An aspartate, flanked by a valine and a glycine, puts a negative charge in the middle of an otherwise uncharged stretch of loop on this target, a NUDIX hydrolase from Verrucomicrobiota. The binder facing it is an 89-residue minibinder. All the structures and binding effects described here are computed, and none has been measured.

Target sequence: MSSEDPIRYKANVAAILRNARGRILVCERLGVDGAWQFPQGGIDDGETPEQALVREVWEEIGVSARDFKIIEKRGPYRYLYGNGRIKRGWHGKEQSYFLCDYTGLDAEIHVDTEHPEFQAFRWIAPVDFRLSWLPEMKRAVYRAVLADFFRIKI

Starting binder sequence: GLTPEQKEEAVRILKKIRFHLRQFARRLYKATKDEAQKKKFKEIIISLLEIVLELMPDDDEGEENVKMAIKRTATMEGIEDDDNIKYGR

Computed backbone of the complex, before any changes:
Amino acid sequence: MSSEDPIRYKANVAAILRNARGRILVCERLGVDGAWQFPQGGIDDGETPEQALVREVWEEIGVSARDFKIIEKRGPYRYLYGNGRIKRGWHGKEQSYFLCDYTGLDAEIHVDTEHPEFQAFRWIAPVDFRLSWLPEMKRAVYRAVLADFFRIKI
Amino acid sequence: GLTPEQKEEAVRILKKIRFHLRQFARRLYKATKDEAQKKKFKEIIISLLEIVLELMPDDDEGEENVKMAIKRTATMEGIEDDDNIKYGR
Repeated sequence: MSSEDPIRYKANVAAILRNARGRILVCERLGVDGAWQFPQGGIDDGETPEQALVREVWEEIGVSARDFKIIEKRGPYRYLYGNGRIKRGWHGKEQSYFLCDYTGLDAEIHVDTEHPEFQAFRWIAPVDFRLSWLPEMKRAVYRAVLADFFRIKI
Repeated sequence: GLTPEQKEEAVRILKKIRFHLRQFARRLYKATKDEAQKKKFKEIIISLLEIVLELMPDDDEGEENVKMAIKRTATMEGIEDDDNIKYGR
């Protein structure tokens, strides 16, 4: 195997759900206090990014596609895993971010699924997002995402 | 030693155990001023994360998140009550 193999990015989607008050949904990773992020997941073979988004949002926070509307898609945003690590043949991720208007009830959101990814969620004003919640490798992507979708410079 | 699959399962179980202990500790912290008991729960929660760190595969994202959680727990950050946070079960 050549030491110069091409950089491979795993295709991924992330959901920015926005409620009627203009707040966005962040979720805390299971077992990792303080690790707040947007819901996200990989795109399976044969899926469009939109199909993956609908599936991941359902799987991670129990939100039905009928309860949100995709407003804007931006991306891809790419990051490498730290220290040159490779996960299942991938050097990093390339993510498409979807701004979505959530029209369901807060009571319909839940994180206690059969295979939970998150332990908690909350609605925050976008200006309250903190990059320190994230591993270093994700911070540049989230900085760009917040600037692009909300014109927040952090 | 454990196989990679056994390590992944152990990590999932330990994270669930830790989550439930932390939720219980939040209720305890509201109900009592027994600082010695609060300290013991904090130490148990940190120990679970240290075991997770030992068992988890080489995963820089996960490792950094776990180290950050240990630091937050040691300084009591993130234990405060926030009514806007909705927890799983």

The aspartate is the target's Asp33. Every mutation is in the binder, and each mutant is compared with the parent sequence, meaning the best design so far.

R22H replaces an arginine in the binder's first helix that lies against the target's Asp33 and forms a salt bridge with it. Engineered into the parent sequence, the mutation is predicted to loosen binding greatly. No reliable bound arrangement emerges. Histidine is shorter and mostly neutral, so losing the salt bridge may matter in this background.

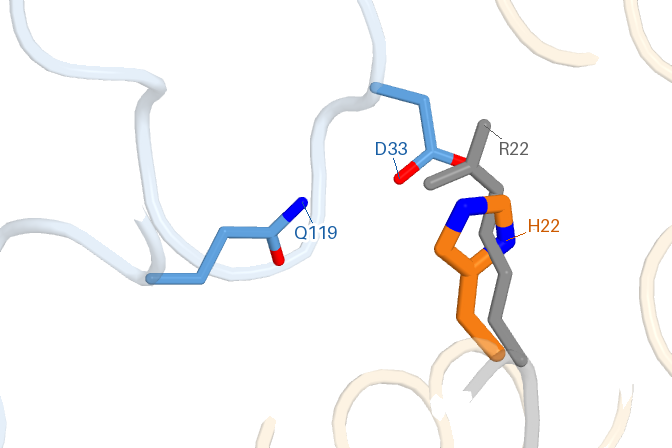
R22H beside the target's Asp33 and Gln119, with the old side chain in gray, the new one in orange and target residues in blue. The close-ups each come from a single predicted structure, whose polar contacts are dashed; only those that persist from model to model count as bonds in the text.

D82E lengthens an acid in the binder's tail that pairs with the target's Arg122. For predicted binding, this is harmful, and the mutant's placement becomes uncertain. Since the charge is unchanged, the extra methylene may put the carboxylate in a less useful position.

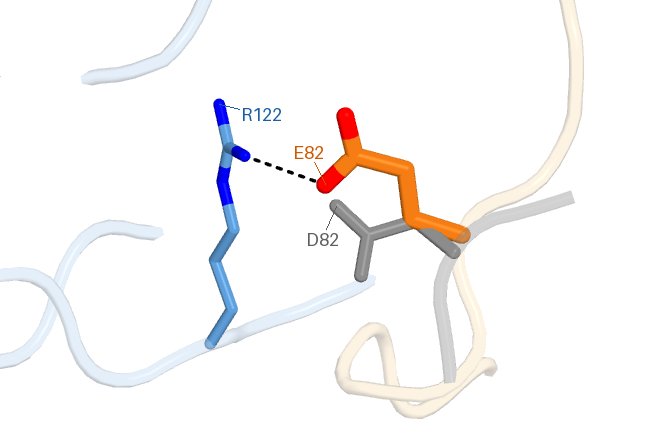
D82E and the target's Arg122.

Consider R22H/E35K, which removes the arginine paired with the target's Asp33 and reverses the charge of Glu35, a residue in the binder's second helix with no lasting target contact. Relative to the parent sequence, predicted affinity is sharply lowered. The complex is again poorly defined, so Lys35 does not appear to compensate for R22H.

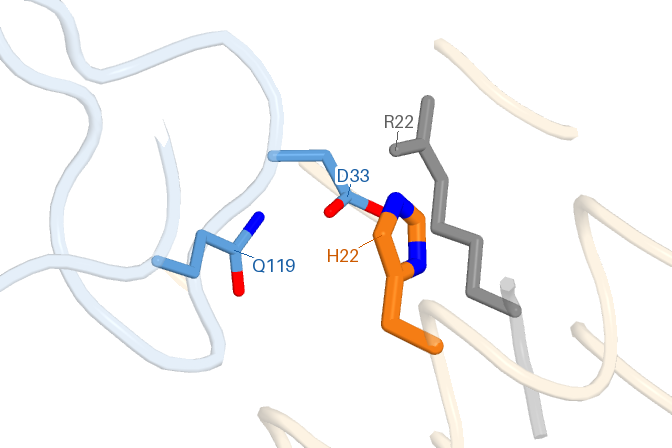
R22H in the R22H/E35K mutant, with the target's Asp33 and Gln119.

E64D/I85D changes two separate patches. Glu64, in the binder's third helix, rests against the target's Pro135 and Glu136 and hydrogen-bonds to the backbone of the latter, despite their like charges. The binder's Ile85 lies against the target's Trp36 and Arg122. Following these mutations, the modelled complex is much less stable and has no dependable geometry. Aspartate may be too short at 64 or too polar beside the tryptophan, and this mutant cannot separate the two effects.

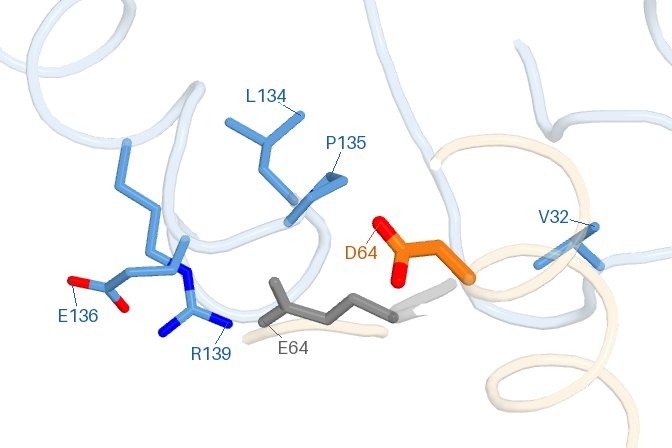
E64D with the target's Val32, Leu134, Pro135, Glu136 and Arg139.

E64M exchanges the same glutamate, next to the target's Pro135 and Glu136, for an uncharged residue of similar length. With it, the predicted complex seems far more loosely bound, and the binder finds no clear position. Methionine removes any repulsion from Glu136, but it also gives up the carboxylate's hydrogen bonding. Together with the previous mutant, this suggests that the position needs both reach and polarity.

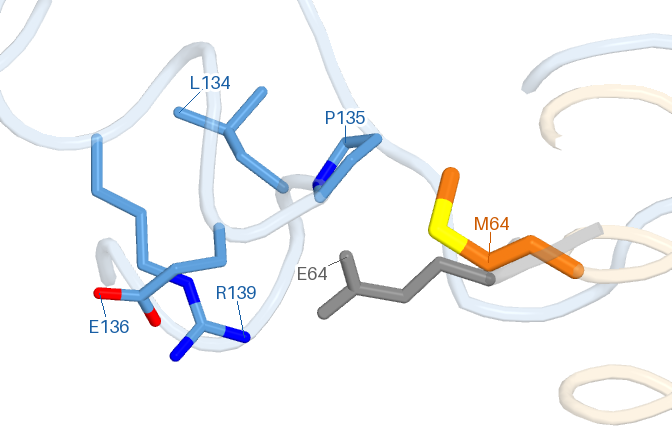
E64M with the target's Leu134, Pro135, Glu136 and Arg139.

R22Q/E63K alters two binder residues that form salt bridges, Arg22 with the target's Asp33 and Glu63 with the target's Arg85. Introduced into the parent sequence, the pair is predicted to weaken binding severely. No trustworthy interface remains to inspect. Glutamine lacks the charge of arginine, and Lys63 would face another positive residue, so either could be responsible.

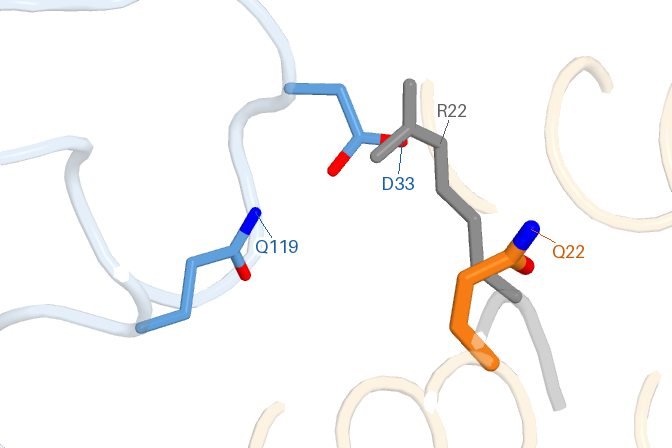
R22Q with the target's Asp33 and Gln119.

R22H/I70K combines the replacement of the arginine at the target's Asp33 with a change to Ile70, a residue of the binder's third helix that has no regular contact with the target. For computed binding, the combination is beneficial, and it becomes the parent sequence. His22 now lies against the target's Gln119 and hydrogen-bonds to it. Along the first helix, the binder's Arg12 meets the target's His115, while Lys15 and Lys16 pair with the target's Glu117 and Asp112, respectively. The binder's Arg18 gives up its bonds to the target's Gly31 and Asp33, and its Asp60 loses a hydrogen bond to the target's Gly82.

Because R22H alone does poorly, I70K makes the difference in this background, although it is untested by itself. Lys70 makes no steady target contact, so contacts do not explain its role. It may change how the binder's helices sit together, letting the first helix engage new partners.

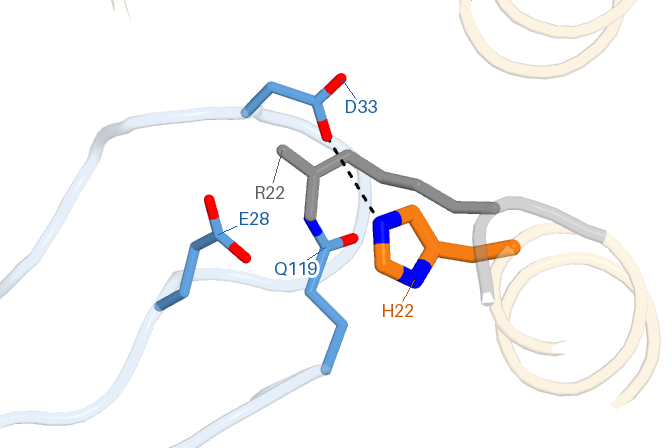
R22H in the R22H/I70K mutant, with the target's Glu28, Asp33 and Gln119.

Take E61S/R89H. In the new parent sequence, the binder's loop residue Glu61 forms salt bridges with the target's Arg29, Lys93 and Lys138 and lies against Met137, whereas the binder's Arg89 only grazes the target's His110. Predicted affinity falls steeply, and the binding mode is unresolved. The likelier cause is that a short, neutral serine cannot satisfy the basic cluster, though a contribution from R89H cannot be excluded.

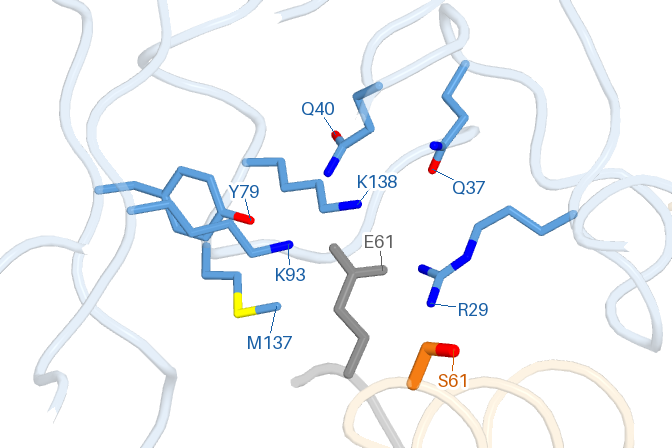
E61S with the target's Arg29, Gln37, Gln40, Tyr79, Lys93, Met137 and Lys138.

D58A trims a binder loop residue that leans on the target's Arg88 and hydrogen-bonds to it through the backbone. Following D58A, the modelled complex is less stable. Ala58 has no persistent target contact, and farther away the binder's Lys15, Lys42 and Ile45 lose contacts with the target's Leu30, Asp33 and Gly31, respectively. Alanine retains the backbone atoms, so the aspartate may help by shaping the loop or by offering a negative charge to a basic surface.

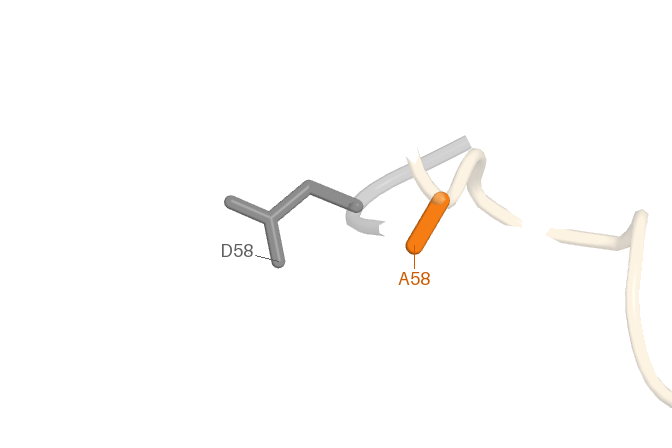
Close-up of D58A on the binder.

R18I puts a branched hydrophobic residue in place of a first-helix arginine that rests on the target's Leu30. With R18I, the predicted complex seems more loosely bound. Ile18 does not keep the contact. The binder's Arg12 reaches the target's Glu114 and its Arg26 pairs with Asp33, but its Lys42 loses that aspartate, and its Ile45 and Glu63 stop packing against the target's Gly31 and Arg85. Isoleucine might look like a natural partner for leucine, yet the long aliphatic stem of arginine probably spans the gap better.

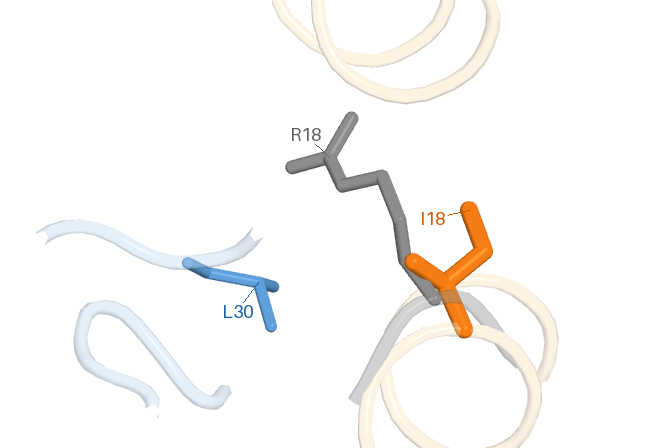
R18I and the target's Leu30.

A69N/Y87N changes the binder's Ala69, which just brushes the target's Gly31 and Val32, and its Tyr87, which lies on the target's Ala120. Built into the parent sequence, these mutations are predicted to loosen binding markedly, leaving no convincing docked structure. Asparagine could crowd the target loop at 69 or remove useful aromatic surface at 87. Neither change is tested alone.

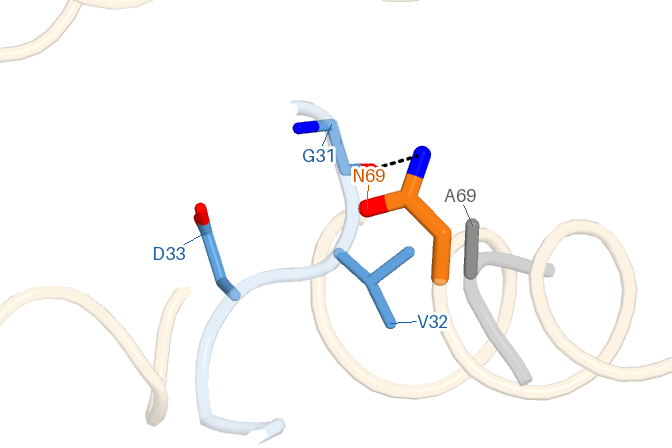
A69N with the target's Gly31, Val32 and Asp33.

E61Y/E63W replaces two binder acids with aromatics. Glu61 serves the target's Arg29, Lys93 and Lys138 cluster, while Glu63 lies against the target's Arg85 and pairs with Lys87. For predicted binding, this is very harmful, and the binder has no well-defined position. Aromatic rings can interact with cations, but here they seem poor substitutes for carboxylates. Every mutant that removes either glutamate does badly, although each carries a second mutation.

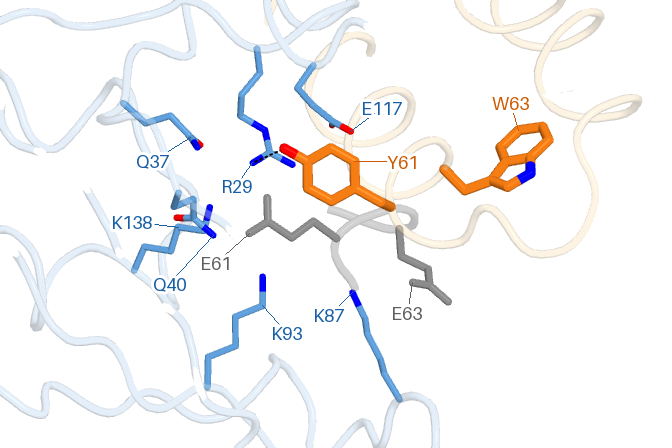
E61Y/E63W with the target's Arg29, Gln37, Gln40, Lys87, Lys93, Glu117 and Lys138.

Consider K38Y, at a lysine in the binder's second helix that has no consistent target contact. Relative to the parent sequence, predicted affinity is greatly raised, and the mutation is carried forward. Tyr38 hydrogen-bonds to the target's Asp33, while the binder's Ile45 and Glu63 lose their packing against the target's Gly31 and Arg85. The stiff ring probably holds its hydroxyl toward the carboxylate more steadily than a flexible lysine can hold its amine.

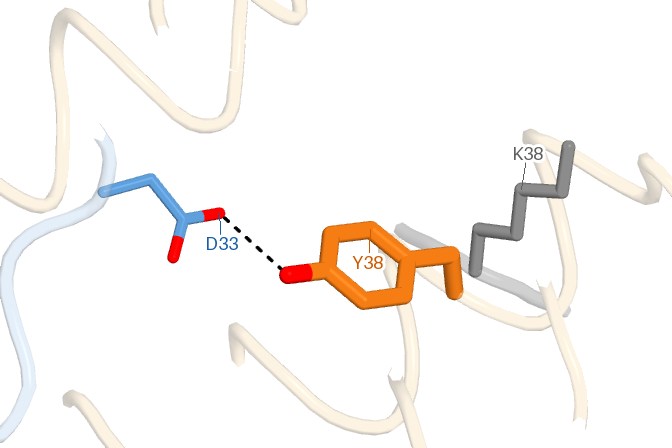
K38Y and the target's Asp33.

E35K, now on its own, reverses the charge of a second-helix glutamate that makes no steady contact with the target. Following E35K, the modelled complex is about equally stable, and the parent sequence stays as it is. Lys35 finds no partner either, which suggests that its charge lies too far from the interface to matter.

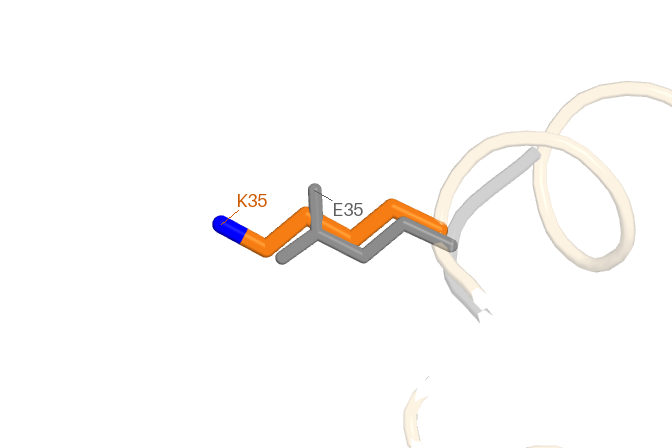
Close-up of E35K on the binder.

K42Q neutralizes a second-helix lysine that forms a salt bridge with the target's Asp33. With K42Q, the predicted complex seems about as tightly bound, and the mutation is not adopted. Gln42 only skims Asp33, but the binder's His22 gains a hydrogen bond to it. That replacement may offset the lost salt bridge.

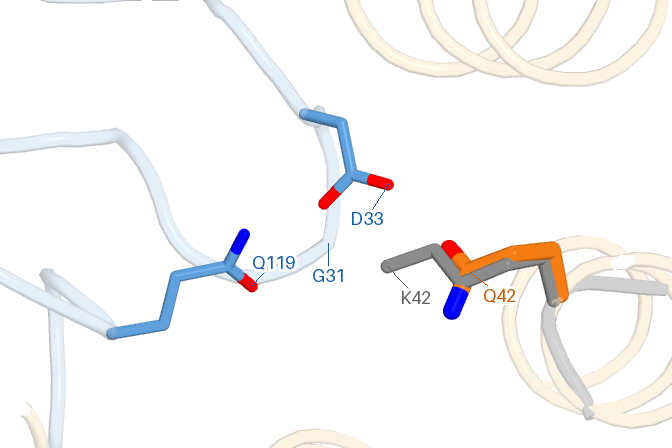
K42Q with the target's Gly31, Asp33 and Gln119.

The best design overall carries R22H/K38Y/I70K. It has a confidently modelled interface and is predicted to bind far better than the starting binder.

Final binder sequence: GLTPEQKEEAVRILKKIRFHLHQFARRLYKATKDEAQYKKFKEIIISLLEIVLELMPDDDEGEENVKMAKKRTATMEGIEDDDNIKYGR

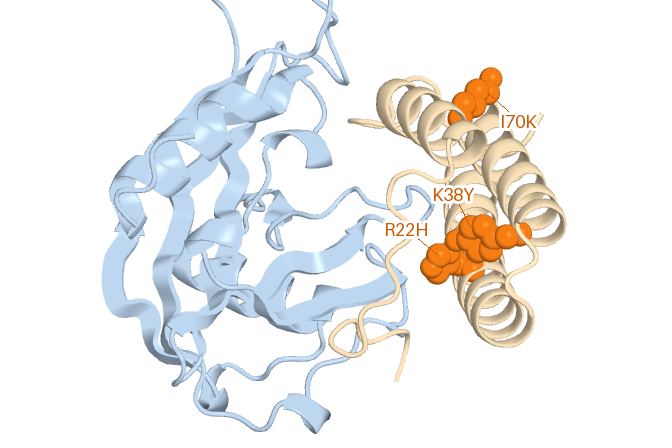
The whole final complex, with the target in pale blue, the binder in pale orange and the side chains that differ from the start as orange spheres.

The predictions favor a binder that surrounds the target's Asp33 with hydrogen-bond donors, above all a tyrosine at binder position 38, while the positive charge at 42 appears optional. On the first helix, they favor a long side chain at 18 to reach the target's Leu30, and histidine at 22 facing Gln119, provided Lys70 accompanies it. In that arrangement, the binder's Lys15 and Lys16 meet the target's Glu117 and Asp112, and its Phe19 covers Leu30, Val111 and Pro116.

The target's basic patch of Arg29, Arg85, Arg88, Lys93 and Lys138 appears to want acids, with aspartate at binder position 58 and glutamates at 61 and 63. Glutamate is also preferred at 64, beside the target's Pro135. In the tail, the predictions favor the short acid Asp82 opposite the target's Arg122 and, less certainly, Ile85 and Tyr87 against the target's Trp36 and Ala120. The changes to avoid are removing or resizing these acids, shortening the side chain at 18, and putting small polar residues at the tail's hydrophobic contacts.